User: The target is 7,8-dihydroneopterin aldolase from Alphaproteobacteria.

Target sequence: MKQKIFIENFKTFASIGVYEHEKKDKQEIIINLEIILKKNKNLILDKLNNVSDYGQFRKIILNVIDFTHYNLLETLCDEIVKKIIKIDSVKKVKIKITKPKAFKDCEVSVQFSNN

Starting nanobody, numbered sequentially along the chain: QVQLVESGGGLVQAGDSLRLSCAASGRTFSTYAMGWFRQALGKEREFVAVITRLGLNTYYTDSVKGRFTISRDNAKNTVYLQMNSLKPEDTAVYYCARLLYIGVNPSDFEKNVDYWGQGTQVTVSS

This is the structural model for those sequences.
């Protein structure tokens, strides 16, 4: 059985960007995370310690965001993926981070995945 | 515009406890780390305690570990410093601070502050 976990449209604030005004204020970002789990036969036992706590992924994202200023969305994506892939139950990670106010007429996103 | 307002300071005896509070204005309080700093007369301001936005990680300067506890209530936009077993060397003006990010080294915490409170005096007598 292949199991996927999604964190969708996670809106938060981060210190990110290369411009000076971006270094002095946080801006809104939107995070979409897809996680593919390793196969786990313990799903039939309905026990939390046999299933990945998807709350931990949200906590990892916020800890990485708060750690430092990031110049590039790619760097933030990479740091989040590096932390999540270290979790034993995780097989694959895909992340997309969007700056919804990057331009008046469009949003900018970066997508990153491990292989 | 963010305002930080400290309260709870005062004059106490060595061994006593005090609880400092800091009320923060604004809708984004829960997206920032918060901290307490102090400045004794004739000394540079120093980091005391820092707490992450969710309250899951806390950092303390060595001289207050085990005696001081930082906490926050995001519903009330308030950060607290519980100070137990106070010593005369804890005498200082205590400042509430908002941090843009935490960083690797505690030596950088002050550089990452974007808003300061006005401070509250804590005086510990022998």
């Amino acid at each position: 059985m292949k199991q996927k976990i999604f964190i969708e449209n996670f809106k938060t604030f981060a210190s990110i960007g290369v411009y000076e005004h971006e270094k002095k204020d946080k801006q809104e970002i939107i995070i979409n995370l897809e996680i593919i789990l390793k196969k786990n036969k313990n799903l039939i036992l309905d026990k939390l310690n046999n299933v990945s706590d998807y709350g931990q992924f949200r906590k990892i994202i916020l800890n990485v965001i708060d750690f430092t200023h990031y110049n590039l969305l790619e760097t933030l994506c990479d740091e989040i993926v590096k932390k999540i892939i270290k979790i034993d139950s995780v097989k694959k990670v895909k992340i997309k981070i969007t700056k919804p106010k990057a331009f008046k007429d469009c949003e900018v996103s970066v997508q990153f995945s491990n292989n | 515009q963010v305002q930080l307002v400290e309260s709870g300071g005062g004059l106490v005896q060595a061994g006593d406890s005090l609880r400092l509070s800091c009320a923060a204005s604004g809708r984004t309080f829960s997206t920032y780390a918060m901290g307490w700093f102090r400045q004794a007369l004739g000394k540079e301001r120093e980091f005391v305690a820092v707490i992450t936005r969710l309250g899951l990680n806390t950092y303390y300067t060595d001289s207050v570990k085990g005696r001081f506890t930082i906490s926050r209530d995001n519903a009330k936009n308030t950060v607290y410093l519980q100070m137990n077993s106070l010593k005369p060397e804890d005498t200082a003006v205590y400042y509430c601070a908002r941090l843009l990010y935490i960083g690797v080294n505690p030596s950088d915490f002050e550089k990452n502050v974007d808003y300061w409170g006005q401070g509250t005096q804590v005086t510990v007598s022998s």

Model: Every structure and outcome here is a computed prediction, not a measurement.

User: The first trial changes the binder's Leu100 to Trp, Tyr101 to Trp and Gly103 to Thr. Where does it land relative to the start?

Model: Below it in the predictions, so the start stays. Originally, in CDR3, Leu100 rests against target Lys24, Tyr101 meets target Thr68 and His69, and Gly103 forms a backbone hydrogen bond with target Phe67. The variant has no reliable placement. Added bulk may be responsible, but no single mutation can be blamed.

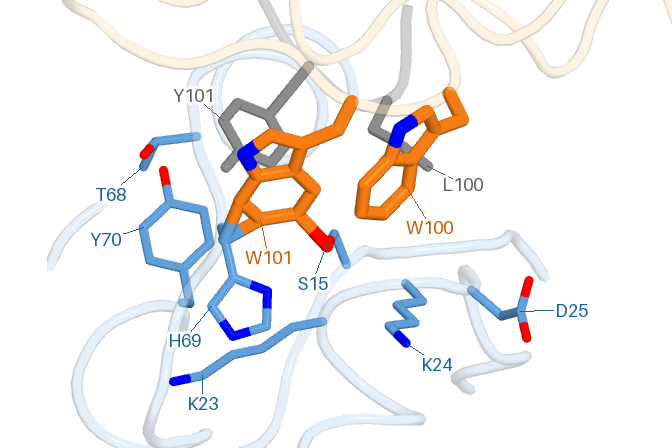
Tyr101 to Trp and Leu100 to Trp near target Lys24, Thr68 and His69, with old side chains gray, new ones orange and target residues blue. Each close-up shows one of several predicted models, with close polar atoms joined by dashes; the text goes by what most predictions agree on, which may be fewer bonds.

User: Should I prioritize Gly103 to His alone?

Model: No, predicted binding falls, and the mutation is dropped. Glycine bonds to the main chain of target Phe67, whereas the histidine variant cannot be positioned with certainty. A ring may be awkward where the backbones come so close.

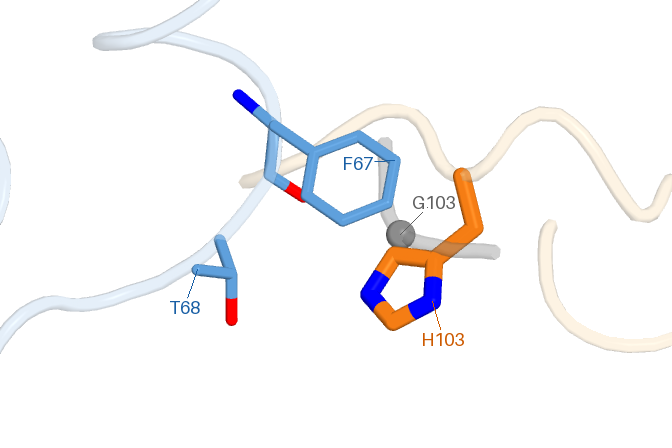
Gly103 to His beside target Phe67 and Thr68.

User: Could Tyr32 to Glu, Leu56 to Tyr and Leu100 to Phe weaken the interaction?

Model: Yes, they are predicted to weaken it, so none is kept. The original residues lie against target Lys26, Lys59 and Lys24, respectively, and lysine's long hydrocarbon stem suits such packing. Glutamate could in principle pair with Lys26, but no dependable binding mode emerges to show it.

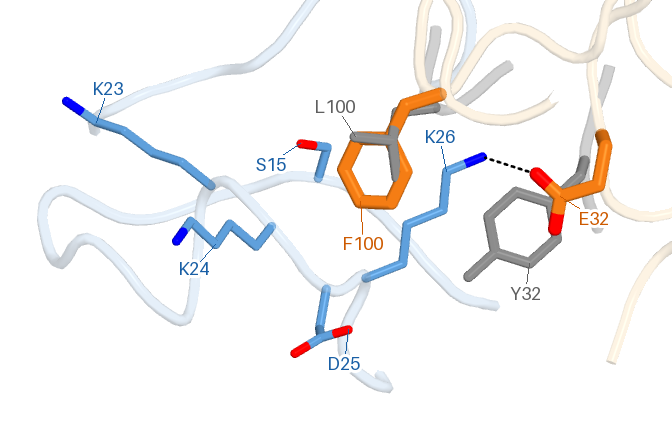
Leu100 to Phe and Tyr32 to Glu near target Lys24, Asp25 and Lys26.

User: Where does a trial of Arg53 to Asn, Leu54 to Ser and Asn57 to Ser land?

Model: Below the start in predicted binding, so it is discarded. In CDR2, Arg53 hydrogen-bonds to target Thr12 and the Phe13 backbone and forms a salt bridge with target Asp66. It and Leu54 also contact target Leu62, while Asn57 only grazes target Asn63. The variant's placement is uncertain, perhaps because short polar side chains lack the original reach and hydrophobic surface.

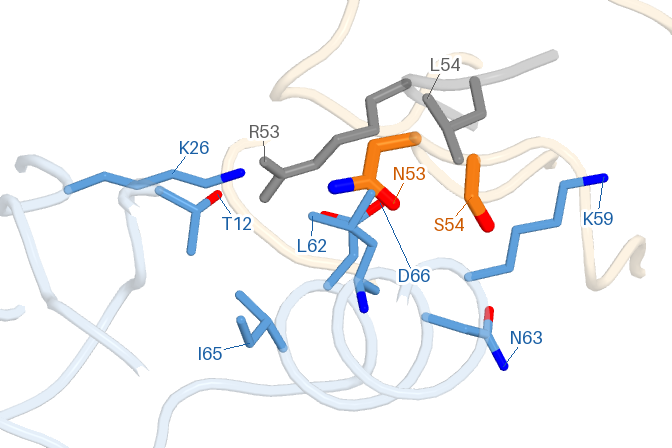
Arg53 to Asn and Leu54 to Ser near target Thr12, Leu62 and Asp66.

User: Should I prioritize Thr31 to Tyr?

Model: Yes, predicted binding rises, making this the best design so far. Like threonine, this CDR1 tyrosine sits against Phe13 on a target strand and hydrogen-bonds through its backbone to target Lys26. Its ring plausibly covers Phe13 better. Elsewhere, binder Arg98 gains a salt bridge with target Asp25.

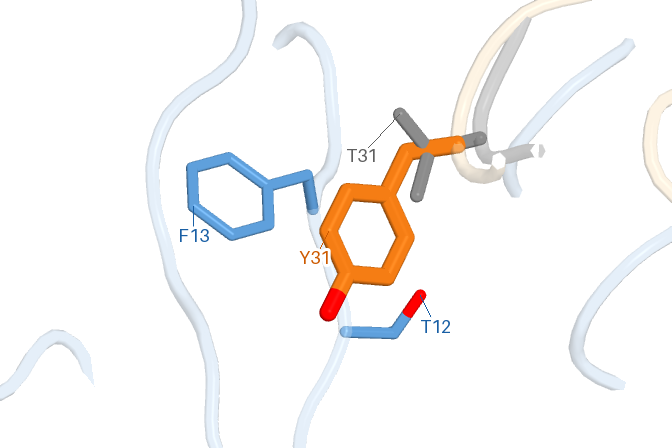
Thr31 to Tyr beside target Thr12 and Phe13.

User: Could Tyr31 to Met, Leu54 to Arg and Leu56 to Glu weaken the interaction?

Model: Yes, the predicted loss is large, and the Tyr31 design stays. The variant lacks a credible bound structure. It gives up the ring at target Phe13 and puts charges where leucines met target Leu62 and Lys59. Any of these could contribute.

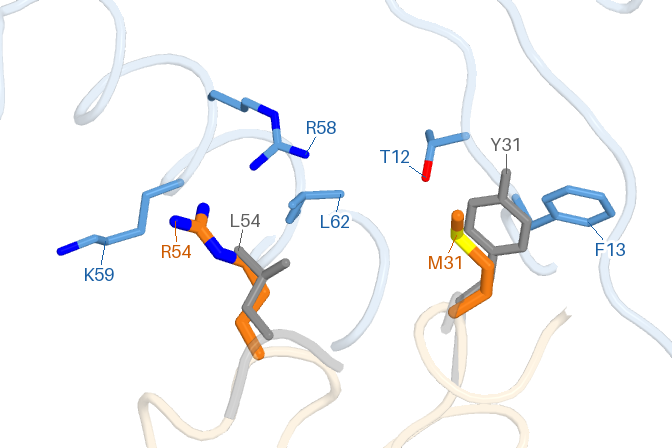
Tyr31 to Met and Leu54 to Arg near target Phe13, Lys59 and Leu62.

User: Where does Tyr101 to Phe land relative to the best design so far?

Model: On par in the predictions, so it is not adopted. Phenylalanine keeps the contacts with target Thr68 and His69 and adds target Phe67. The tyrosine hydroxyl appears dispensable.

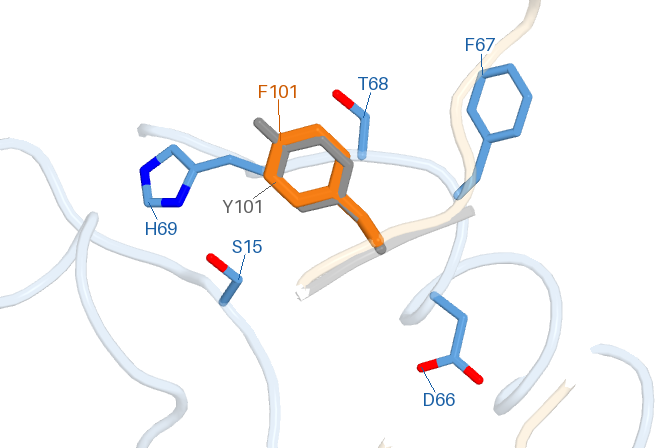
Tyr101 to Phe beside target Phe67, Thr68 and His69.

User: Should I prioritize Leu100 to Trp by itself?

Model: No, predicted binding falls sharply, so leucine stays. Leucine fits against Lys24 on a target helix, but with tryptophan the nanobody has no trustworthy placement. Every trial with an aromatic here has fared worse, which suggests limited room.

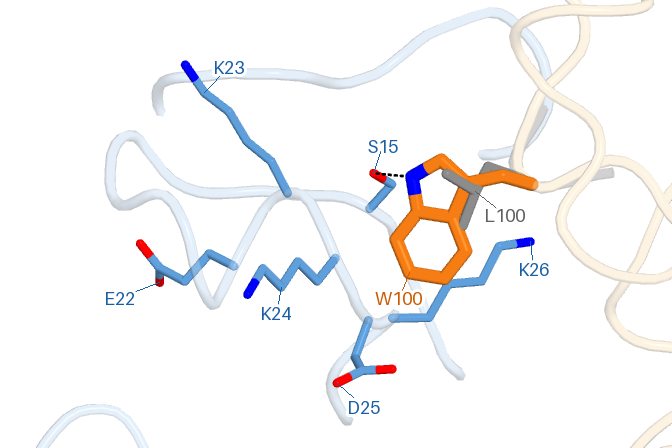
Leu100 to Trp near target Ser15, Lys24 and Asp25.

User: Could Ile102 to Leu weaken the interaction?

Model: Unlikely; predicted binding stays similar, and the best design so far is unchanged. Both residues make a main-chain hydrogen bond with the backbone of target Asp66, which need not depend on side-chain branching.

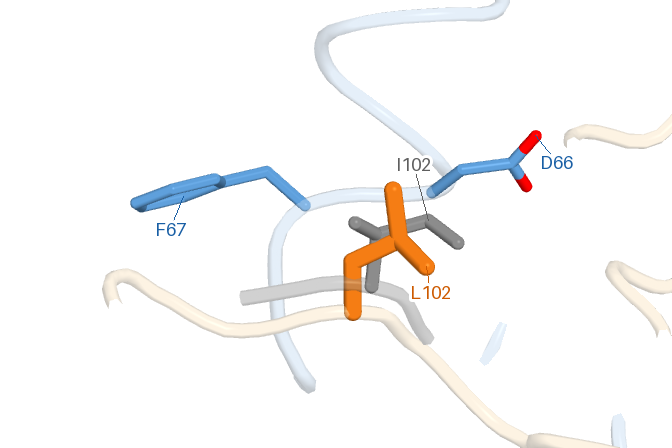
Ile102 to Leu beside target Asp66 and Phe67.

User: Where does the combination of Tyr31 to Leu, Ile102 to Leu and Pro106 to Glu land?

Model: Below the best design so far in the predictions, so it is set aside. Leu31 and Leu102 keep their predecessors' contacts, and position 106 has no lasting target contact either way. Binder Leu100 gains contact with target Lys26, but Tyr32 and Arg98 lose their bonds to target Asp25, and Val104 leaves target Phe67. Since Leu102 alone is neutral, suspicion falls on the lost ring or the lost proline.

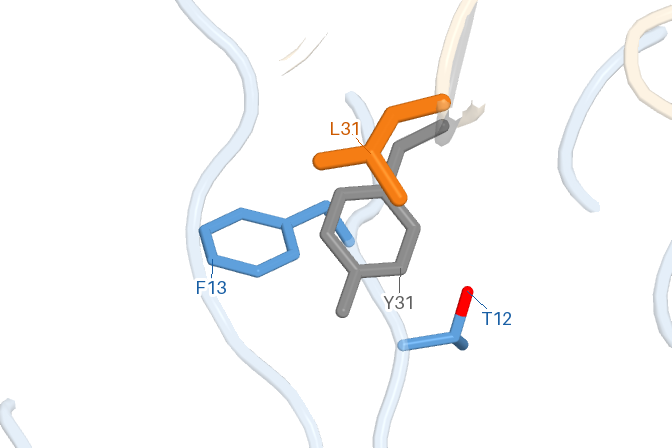
Tyr31 to Leu beside target Thr12 and Phe13.

User: Should I prioritize Asn57 to Asp, Tyr101 to Phe and Ile102 to Leu together?

Model: Yes, predicted binding rises, and all three carry forward. Phe101 again adds target Phe67, and Leu102 keeps its backbone bond to target Asp66. Asp57 gives up asparagine's faint touch on target Asn63 and has no steady partner. The other two mutations are neutral separately, so Asp57 or the combination may matter, but the contacts do not explain the gain.

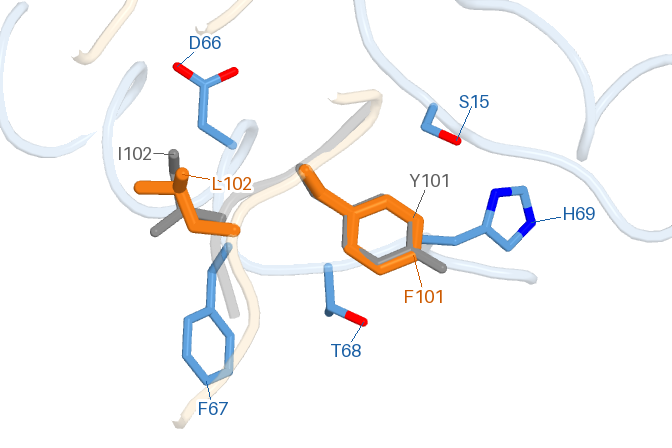
Tyr101 to Phe and Ile102 to Leu near target Asp66, Phe67, Thr68 and His69.

User: Could Asp114 to Asn weaken the interaction?

Model: Unlikely; it is predicted to strengthen it, and this becomes the best design so far. In CDR3, Asp114 sits close to target Asp25, negative beside negative. The similarly sized but neutral asparagine hydrogen-bonds to the backbone of target Lys24, probably trading repulsion for attraction.

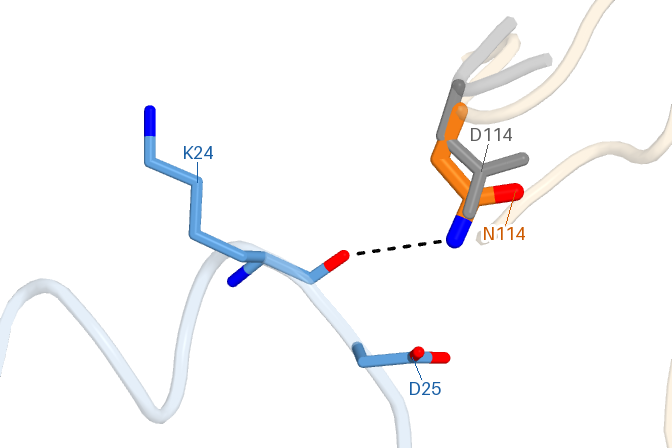
Asp114 to Asn beside target Lys24 and Asp25.

User: Where does a trial of Arg53 to Ser, Phe101 to Ser and Gly103 to Leu land?

Model: Far below the best design so far in predicted binding, so none is kept. Ser53 hydrogen-bonds to target Asp66 but loses arginine's salt bridge and its reach to target Thr12, Phe13 and Leu62. Ser101 retains only target Thr68. Leu103 keeps the backbone bond and leans on target Phe67, so a side chain can fit there, and Leu102 gains packing with Asp66. Meanwhile, binder Thr28, Tyr32 and Leu100 lose interactions with target Phe13, Lys26 and Ser15, respectively. The losses seem to outweigh the gains, though the mutations cannot be separated.

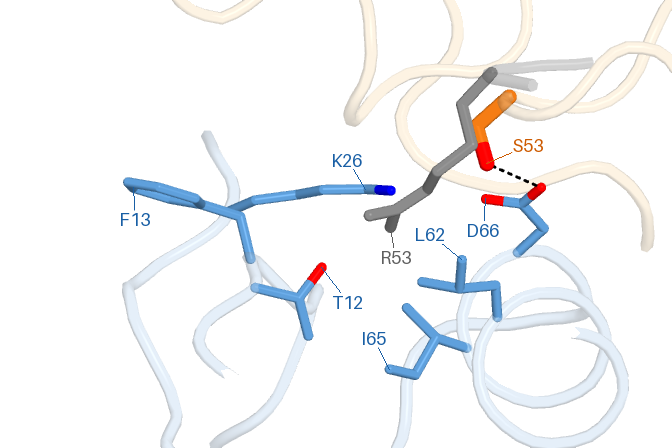
Arg53 to Ser near target Thr12, Phe13, Leu62 and Asp66.

User: Should I prioritize Tyr31 to Thr?

Model: No, predicted binding falls, so tyrosine stays. In this design it contacts both Thr12 and Phe13 of the target. Threonine keeps Phe13 and the backbone bond to target Lys26 but misses Thr12, which suggests that the ring's broader coverage helps.

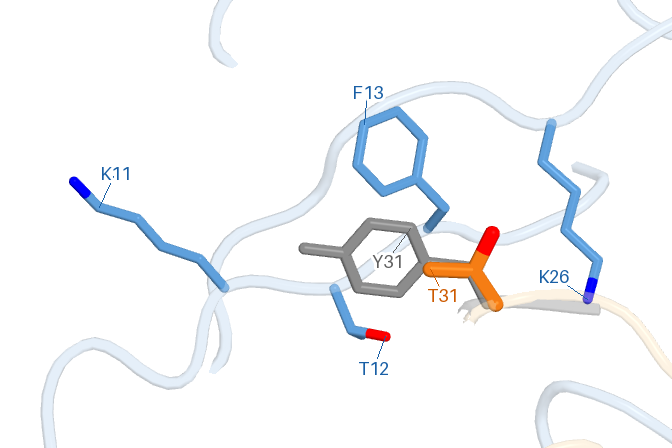
Tyr31 to Thr near target Thr12, Phe13 and Lys26.

User: Could Tyr31 to Trp, Leu54 to Trp and Phe101 to Tyr weaken the interaction?

Model: Yes, they are predicted to weaken it greatly and are dropped. The existing residues cover target Thr12 and Phe13, Leu62, and Phe67 through His69, while the variant settles into no convincing position. Tyr101 was tolerated earlier, so crowding by one or both tryptophans is the likelier cause.

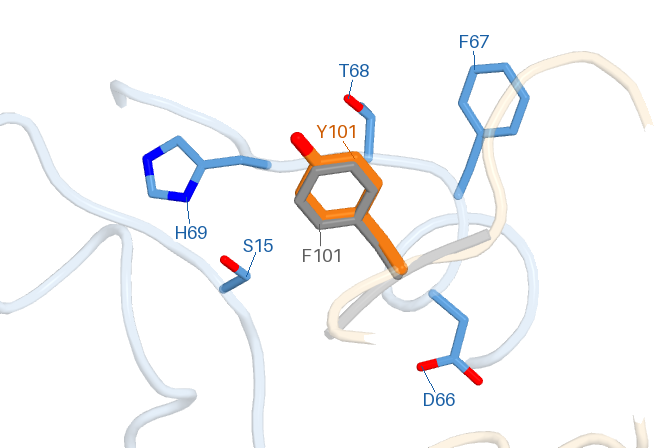
Phe101 to Tyr beside target Phe67, Thr68 and His69.

User: Where does Val104 to Ala land?

Model: On par in the predictions, so valine stays. Both residues touch target Phe67, and a methyl group appears to be enough for that CDR3 contact.

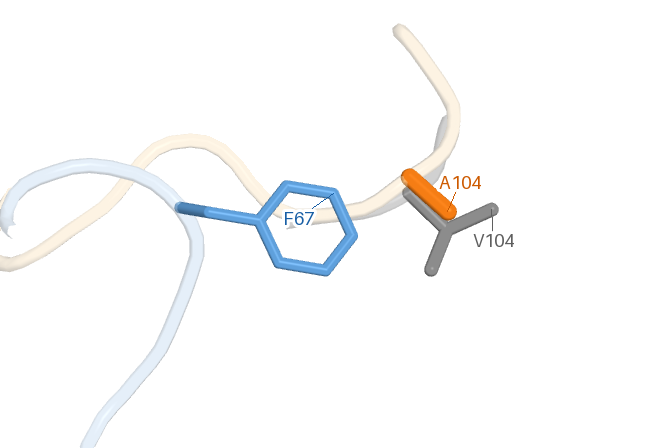
Val104 to Ala beside target Phe67.

User: Which design is best overall, and what does this target want?

Model: The best carries Thr31 to Tyr, Asn57 to Asp, Tyr101 to Phe, Ile102 to Leu and Asp114 to Asn. Its predicted binding is far better than the start's, and its interface is modelled with confidence.

Final sequence: QVQLVESGGGLVQAGDSLRLSCAASGRTFSYYAMGWFRQALGKEREFVAVITRLGLDTYYTDSVKGRFTISRDNAKNTVYLQMNSLKPEDTAVYYCARLLFLGVNPSDFEKNVNYWGQGTQVTVSS

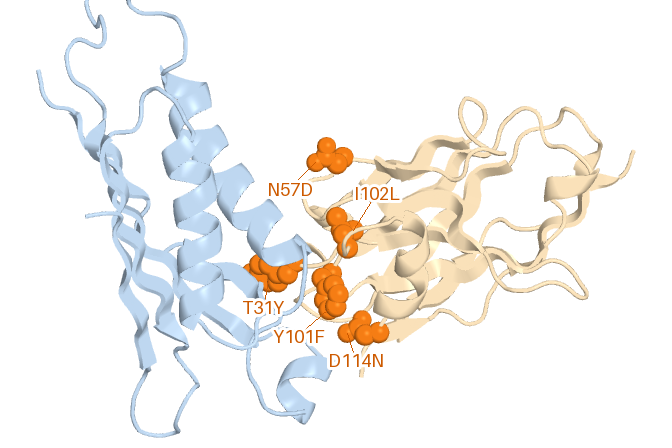
The whole final complex, with the target pale blue, the binder pale orange and side chains that differ from the start as orange spheres.

The predictions favor tyrosine at binder position 31, over target Thr12 and Phe13, with Tyr32 against target Lys26. Beside target Asp25, they favor positive Arg98 and neutral Asn114. They also support keeping Arg53, which spans target Thr12 to Asp66, and leucines at 54 and 56 against the target helix, although these positions were only changed in groups.

In CDR3, they favor leucine at 100 against target Lys24, phenylalanine or tyrosine at 101, and backbone bonds from 102 and 103 to target Asp66 and Phe67. Isoleucine or leucine serves at 102, glycine is safest at 103, and valine or alanine suffices at 104. They disfavor tryptophan at 100, histidine at 103, threonine at 31 and a negative charge at 114.